Client: The target is a cupin domain-containing protein from Micromonosporaceae: MENRVDQIGTAIIFEDEHIRVWLLDLPPHGASEWHDHHNPYRYVVTRPGLVATEYEDGHRELQDDLVSDTRFQSADARHRLVNLSNSTYQNVVIEFLRVR

The starting minibinder is: MSEFSEEFKKEFREIVEKNRDDYSEAFKELSELFKKFFSEEELEELFEDKEEFEDVLGTLFAFMALGFATKDPEEGLEKQEKFFEKVKEKKKQ

Here is the predicted structure of the unmutated complex.
């Protein structure tokens, strides 16, 4: 059973036939929904924070995200992002829709 | 004609100024601006690898988003221009 669209970010702020753009806005100690990435994507950090990528097995990868940091990533395993900082973390995700 | 012409830069600054807190409208206008100055088909021909093409376009769009979200359009323009210059230099070699 598939969710129609995994909740990669907090809100979809733009979508056309080629891309879907998400705003991810995590309050202090907030977490995203658990999600997969079925499409390649790029994100850019717009508000900094110490974040953890948490996987279903409980493994965490910590990352100190700075404003303007940007990374391209392919589809990856199911995870969520946790904001470990005492201030809002924010990034923008650009998801490339590979619909055939 | 130029991807980062004075016209492109002026329009980008106007979008950032005009849409202060309206992310949805801003990103709609940023997408339209990008399409006006960057032909997707011409860029696809330059980058035969689809993942490289997506990485380049995604990076340019990410820096536009950065300039908007931080209200620093000059940093957004500088990062886009420096990045695309490096891409073009690599393709010449």
């Amino acid at each position: 059973m598939e969710n129609r669209v995994d909740q990669i970010g907090t809100a979809i702020i733009f979508e056309d036939e080629h891309i879907r753009v998400w705003l991810l806005d995590l309050p202090p100690h907030g977490a995203s929904e658990w999600h997969d990435h079925h499409n390649p994507y790029r994100y850019v950090v717009t508000r900094p924070g110490l974040v953890a990528t948490e996987y279903e097995d409980g493994h965490r990868e910590l990352q100190d995200d700075l404003v303007s940091d940007t990374r391209f990533q392919s589809a990856d395993a199911r995870h969520r992002l946790v904001n470990l900082s005492n201030s809002t973390y924010q990034n923008v995700v650009i998801e490339f829709l590979r619909v055939r | 004609m130029s991807e980062f012409s004075e016209e492109f830069k002026k329009e980008f600054r106007e979008i950032v100024e005009k849409n202060r807190d309206d992310y949805s409208e801003a990103f709609k206008e940023l997408s339209e601006l990008f399409k006006k100055f960057f032909s997707e088909e011409e860029l696809e021909e330059l980058f035969e690898d689809k993942e490289e093409f997506e990485d380049v376009l995604g990076t340019l769009f990410a820096f536009m988003a950065l300039g908007f979200a931080t209200k620093d359009p000059e940093e957004g323009l500088e990062k886009q221009e420096k990045f695309f210059e490096k891409v073009k230099e690599k393709k010449k070699q």

Consultant: Every structure and binding effect discussed here is a computed prediction, not a measurement.

Client: Do E51F and A69V reduce the binder's affinity for the target?

Consultant: Yes, predicted affinity drops sharply. Binder Glu51 grazes target Arg98 and binder Ala69 rests on target Thr46, but neither replacement holds a steady contact. The binder shifts, and its Glu54 loses target Phe96 and the salt bridge to Arg98. Either substitution could be responsible. The starting design remains the template, the best so far and the basis of the next mutant.

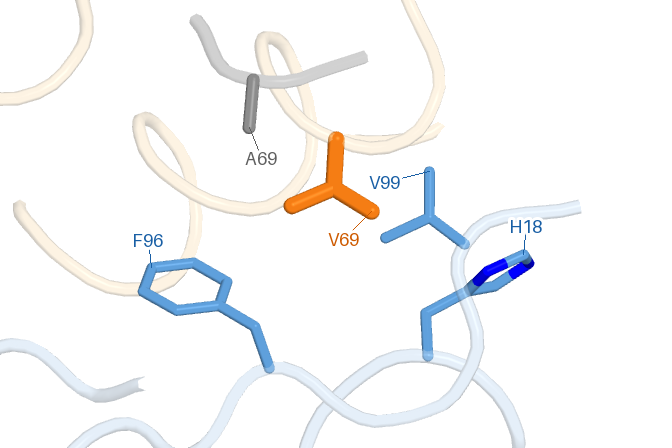
A69V with the old binder laid onto the new pose, showing the old side chain in gray, the new in orange, and target His18, Phe96 and Val99 in blue. The close-ups each come from a single predicted structure, whose polar contacts are dashed; the discussion ignores those that don't recur across predictions.

Client: Do T59V and K79R improve complementarity at the interface?

Consultant: No, modelled binding is far worse, and the mutant has no reliable pose. Binder Thr59 hydrogen-bonds to target Arg42, while binder Lys79 only brushes target Ser68. Valine has threonine's shape without its hydroxyl, so losing that bond is a plausible cause.

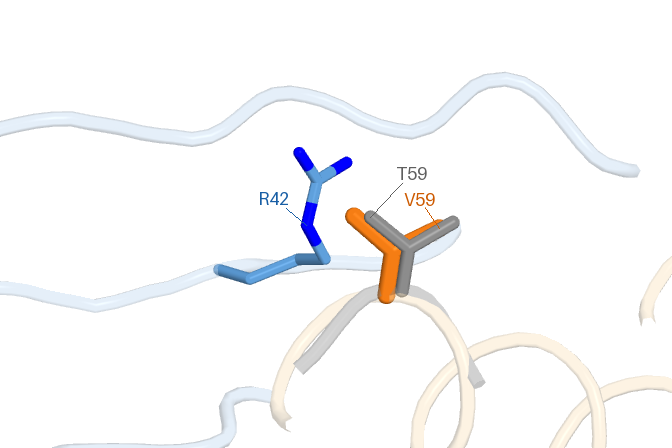
T59V beside target Arg42, with the mutant laid onto the earlier pose.

Client: Does S31M with S39P lower affinity?

Consultant: No, it is predicted to raise it. On binder helix 2, Ser31 touches target Phe14, whereas the longer Met31 reaches Ile19 too, probably covering this hydrophobic patch better. Binder loop position 39 has no steady contact either way, though proline could act indirectly. Both substitutions enter the template.

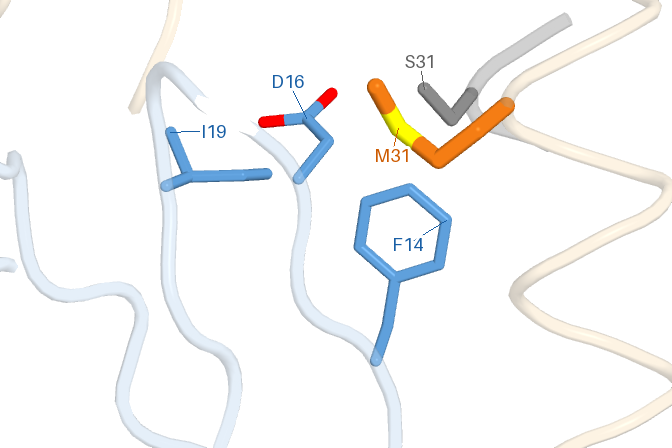
S31M with target Phe14, Asp16 and Ile19.

Client: If the binder carried E54H and D55E, would binding get stronger?

Consultant: No, it would be expected to weaken greatly. On binder helix 4, Glu54 and Asp55 form salt bridges with target Arg98 and Arg42, respectively. Both bridges disappear: His54 lies against target Phe72 and Phe96, and Glu55 hardly reaches Arg42. Glutamate keeps aspartate's charge, so that bridge seems to depend on length as well.

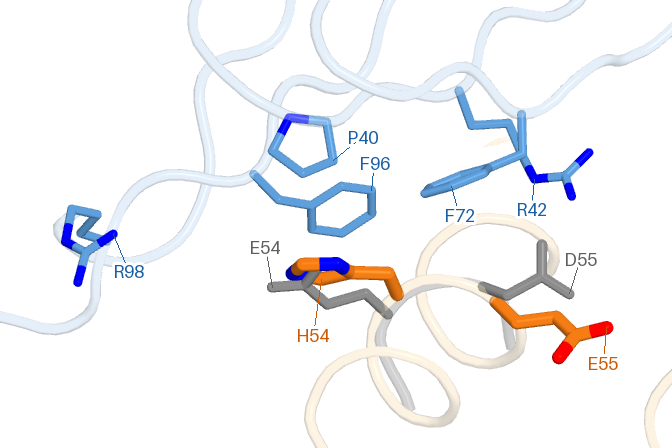
E54H and D55E with target Pro40, Arg42, Phe72, Phe96 and Arg98.

Client: Does binding get worse or better with G58S and F61L?

Consultant: Better, according to the prediction. Binder Gly58 scarcely touches the target, while Ser58 hydrogen-bonds to target Arg42 and fits against both it and Phe96. Binder Leu61 keeps the phenylalanine's contact with target Ile94 but gives up Ile19. The added hydroxyl may explain the gain, though this pair cannot establish that. Both substitutions join the template.

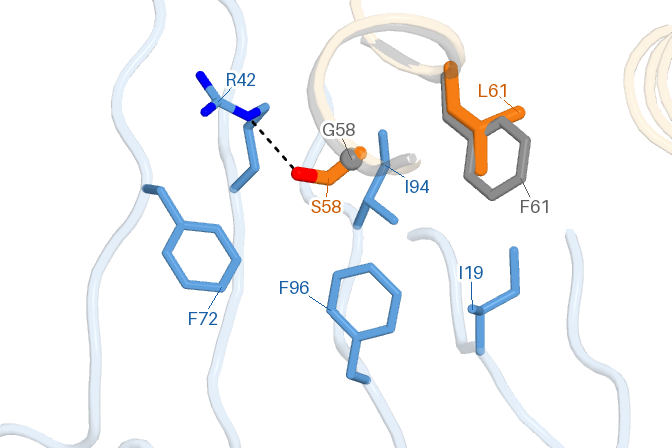
G58S and F61L with target Ile19, Arg42, Phe72, Ile94 and Phe96.

Client: Do E14K and F83Y reduce affinity?

Consultant: No, computed affinity seems steady. Binder positions 14 and 83, on helices 1 and 5, make no lasting target contact before or after, which fits the result. The template stays as it is.

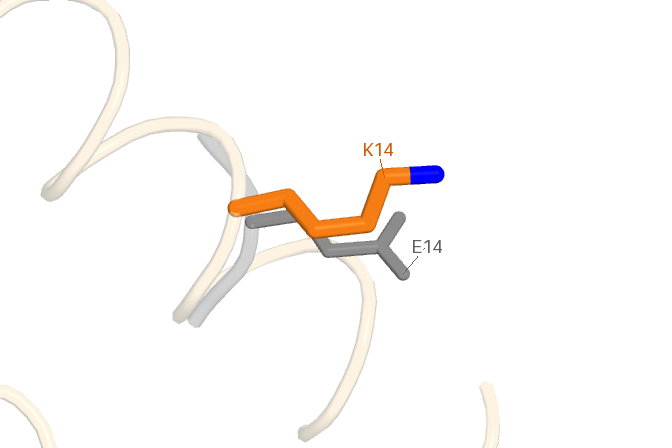
E14K, with no target residue close enough to draw.

Client: Do E54L and S58A improve the fit to the target?

Consultant: No, predicted binding worsens. Binder Leu54 touches target Phe96 and Val99 but cannot keep glutamate's salt bridge to Arg98. Binder Ala58 still sits against target Arg42 and Phe96, without serine's hydrogen bond. Either polar loss could contribute.

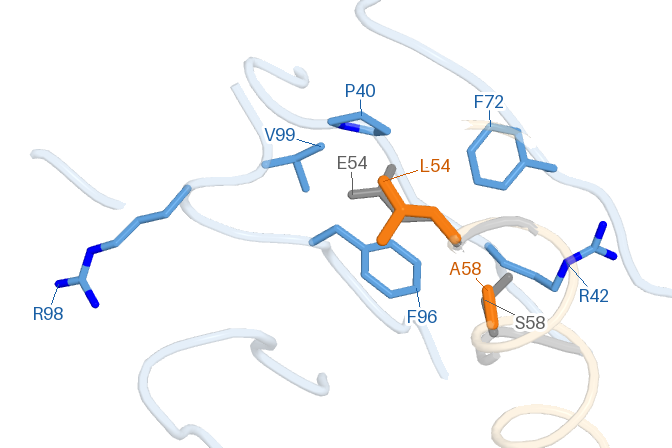
S58A and E54L with target Pro40, Arg42, Phe72, Phe96, Arg98 and Val99.

Client: Does K50Y with E85K cost the binder affinity?

Consultant: No, it leaves predicted affinity about as is. Binder Lys50 sits near the like charge of target Arg98. Tyrosine removes that pairing but finds no steady partner, and binder position 85 has none before or after. Any repulsion appears minor, and neither substitution is kept.

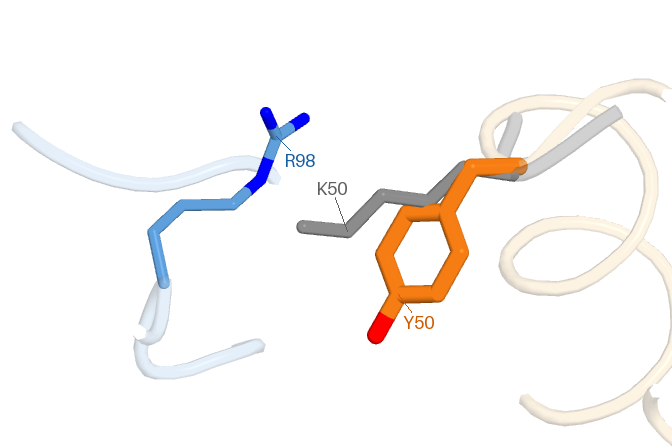
K50Y with target Arg98.

Client: If the binder carried K50Y and E54L together, would it bind more strongly?

Consultant: No, modelled binding would stay about the same, so the template stands. Binder Tyr50 meets target Val99, and binder Leu54 keeps target Phe72 and Phe96 while losing the Arg98 bridge. That bridge seems dispensable here, which points to S58A in the earlier loss, unless Tyr50 is compensating.

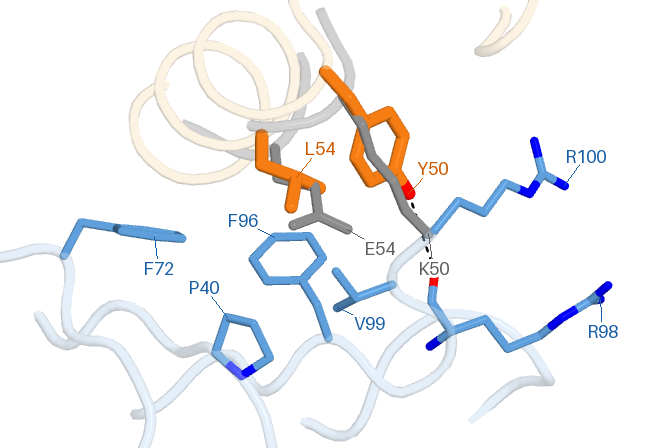
E54L and K50Y with target Pro40, Phe72, Phe96, Arg98, Val99 and Arg100.

Client: Is binding worse or better in the mutant with K50Y and F63Y?

Consultant: Most likely neither, the prediction says. In place of lysine's like-charge pairing, binder Tyr50 hydrogen-bonds to target Arg98 and leans on it and Arg100. Binder position 63 touches target Thr70 with either ring. The added contacts bring no evident benefit, and the template is unchanged.

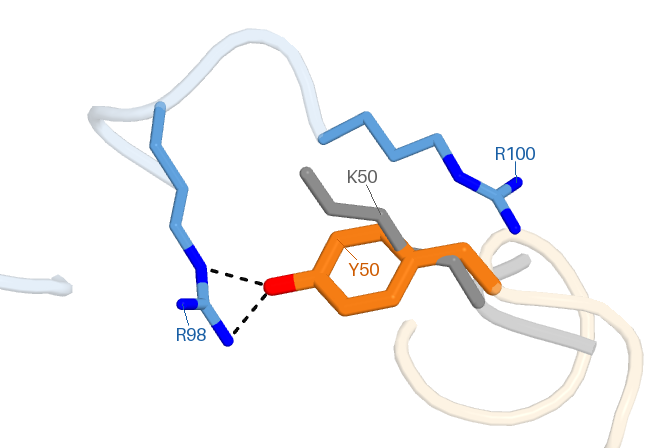
K50Y with target Arg98 and Arg100.

Client: Do A62M and L66M reduce affinity for the target?

Consultant: Yes, predicted affinity falls steeply, and no dependable pose emerges. In the template, binder Ala62 nestles against target Arg42 and Val44, and binder Leu66 against target Ser68. A long methionine may not fit where alanine does, although L66M could share the blame.

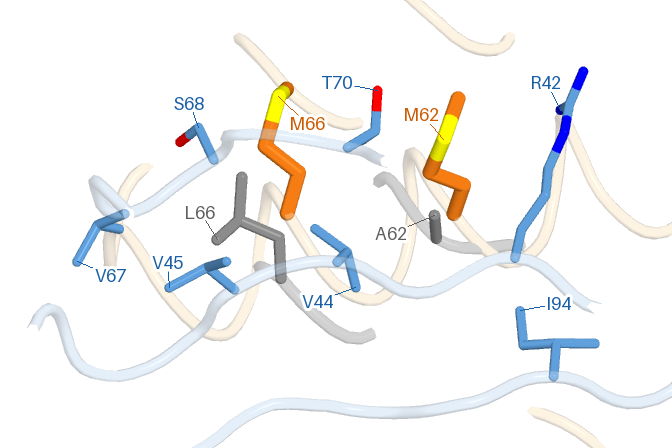
A62M and L66M with target Arg42, Val44, Val45, Val67, Ser68, Thr70 and Ile94.

Client: Do K28F and M31K make the interface more complementary?

Consultant: No, computed binding becomes much worse. Binder position 28 only skims target Phe14 either way. Binder Lys31 keeps Phe14 but trades methionine's contact with target Ile19 for a salt bridge to Asp16. The pose shifts, binder Lys35 loses its own Asp16 bridge, and binder Phe27 and Leu61 leave target Ile13 and Ile94. A charge probably suits this hydrophobic patch poorly.

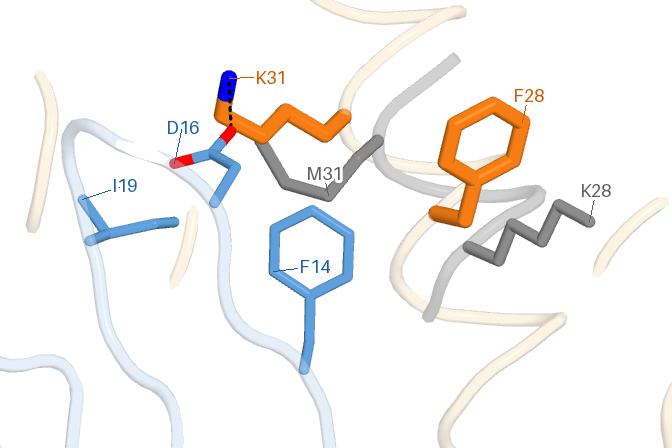
M31K and K28F with target Phe14, Asp16 and Ile19.

Client: Does L57V with A69I lower affinity?

Consultant: No, expected affinity is about the same. Binder Val57 loses leucine's contact with target Phe96, while binder Ile69 stays on target Thr46, as alanine does. Other contacts come and go, perhaps balancing out. Position 69 evidently accepts a branched side chain, so bulk alone hardly explains the earlier mutant containing A69V. Neither substitution is carried forward.

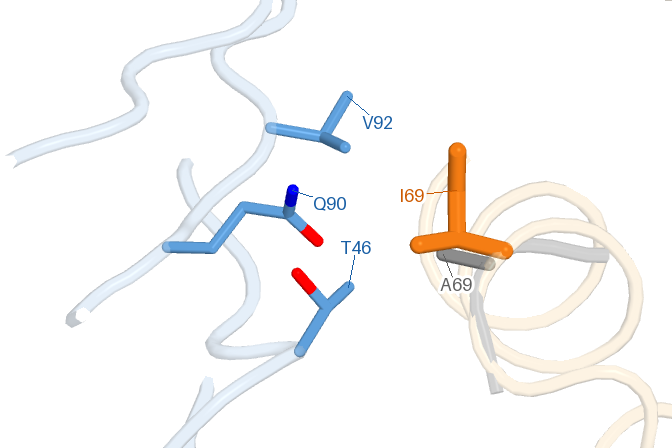
A69I with target Thr46, Gln90 and Val92.

Client: Would binding strengthen if the binder carried E40R and S58D?

Consultant: No, it is predicted to weaken severely, leaving no trustworthy pose. Binder Glu40 only grazes target His18, whereas binder Ser58 bonds to target Arg42 beside Phe96. Aspartate might seem a natural partner for arginine, but burying its charge by an aromatic ring could be costly. An effect of E40R cannot be excluded.

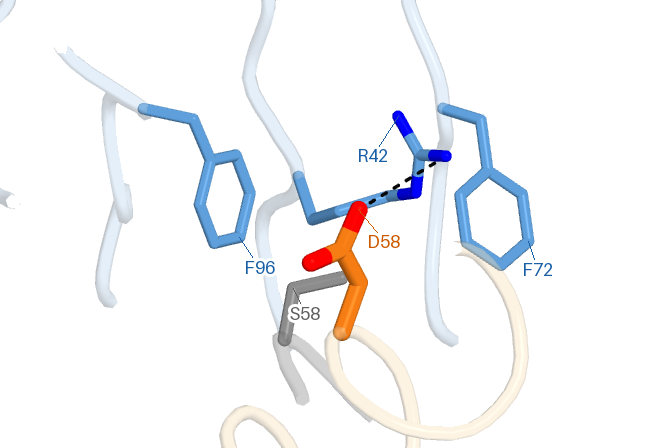
S58D with target Arg42, Phe72 and Phe96.

Client: Can you tell me whether binding gets worse or better with F27Y and K50H?

Consultant: Far worse, by the prediction. Binder Phe27 lies on target Ile13 and Val21, and Tyr27 keeps only Ile13. Binder His50 leaves target Arg98 without gaining a steady contact. Since other mutants replace Lys50 harmlessly, the likelier problem is tyrosine's hydroxyl on a nonpolar surface.

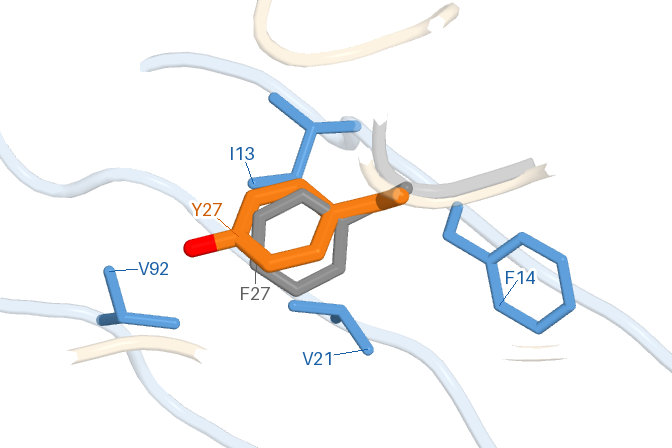
F27Y with target Ile13, Phe14, Val21 and Val92.

Client: Do Y23L and A62I reduce the binder's affinity?

Consultant: Yes, modelled affinity decreases greatly, and the mutant cannot be placed with confidence. Binder Tyr23 covers target Ile13 and Leu23 and hydrogen-bonds to Gln90, a bond leucine's side chain cannot make. Isoleucine at binder position 62 may also crowd target Arg42 and Val44. The two effects cannot be separated.

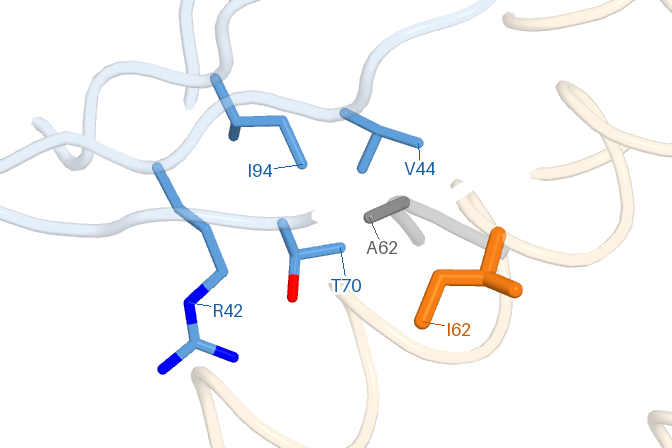
A62I with target Arg42, Val44, Thr70 and Ile94.

Client: Does T59V with A65G improve complementarity?

Consultant: No, predicted binding is much poorer, again without a reliable pose. Valine removes the hydroxyl that binder Thr59 offers target Arg42. Glycine removes the methyl that binder Ala65 sets against target Val92, and may loosen the helix. Both mutants containing T59V fare badly, which implicates the hydroxyl without isolating it.

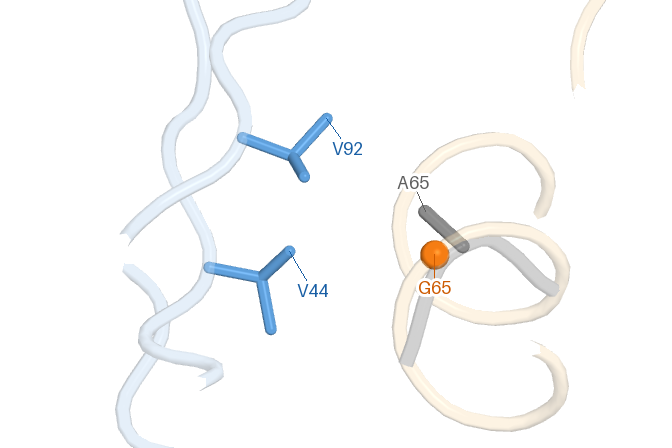
A65G with target Val44 and Val92, with the mutant laid onto the earlier pose.

Client: Does K28R with E75R reduce affinity?

Consultant: No, it leaves computed affinity essentially as is. Binder Arg28 brushes target Phe14 just as lysine does, and binder position 75 goes from no steady contact to a glancing one with target Val67. Both seem peripheral, and neither substitution is kept.

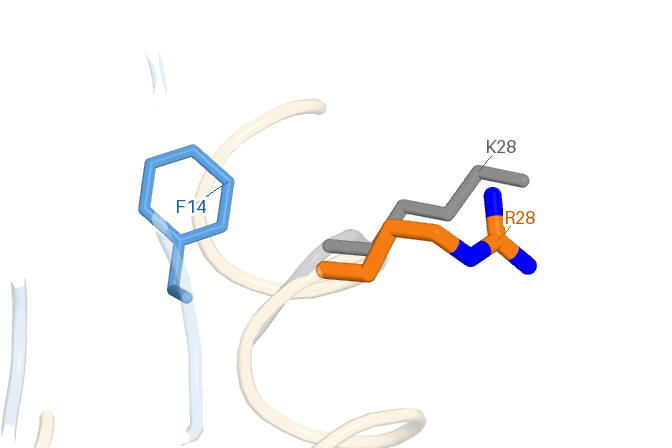
K28R with target Phe14.

Client: Which design is best overall?

Consultant: The template carrying S31M, S39P, G58S and F61L. It is predicted to bind far better than the start, with a confidently modelled interface. Its sequence is: MSEFSEEFKKEFREIVEKNRDDYSEAFKELMELFKKFFPEEELEELFEDKEEFEDVLSTLLAFMALGFATKDPEEGLEKQEKFFEKVKEKKKQ

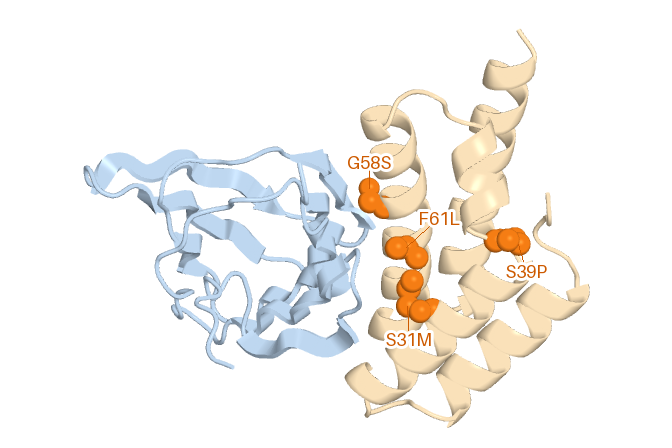
The final complex, with the target pale blue, the binder pale orange and the side chains that differ from the start as orange spheres.

Client: What does this target want from a binder?

Consultant: The predictions favor nonpolar coverage of its strands by binder helices 2 and 4, with well-placed polar partners for target Arg42. Substitutions come in pairs here, so each position's preference is an inference.

On helix 2, they favor aromatic Tyr23 and Phe27 and a long hydrophobic Met31, together covering target Ile13, Phe14, Ile19, Val21 and Leu23, with binder Lys35 pairing with target Asp16. On helix 4, they favor a short acid at 55 and small hydroxyl side chains at 58 and 59, all meeting Arg42. Binder Leu61, Ala62, Ala65 and Leu66 supply the packing, against target Ile94, Val44, Val92 and Ser68.

The predictions argue against bulk at binder position 62, a hydroxyl at 27, lysine at 31, aspartate at 58, and disturbing the partners of target Arg42. Binder positions 50, 57, 63 and 69 tolerate some change, but extra contacts with the target's end, around Arg98, bring no predicted gain.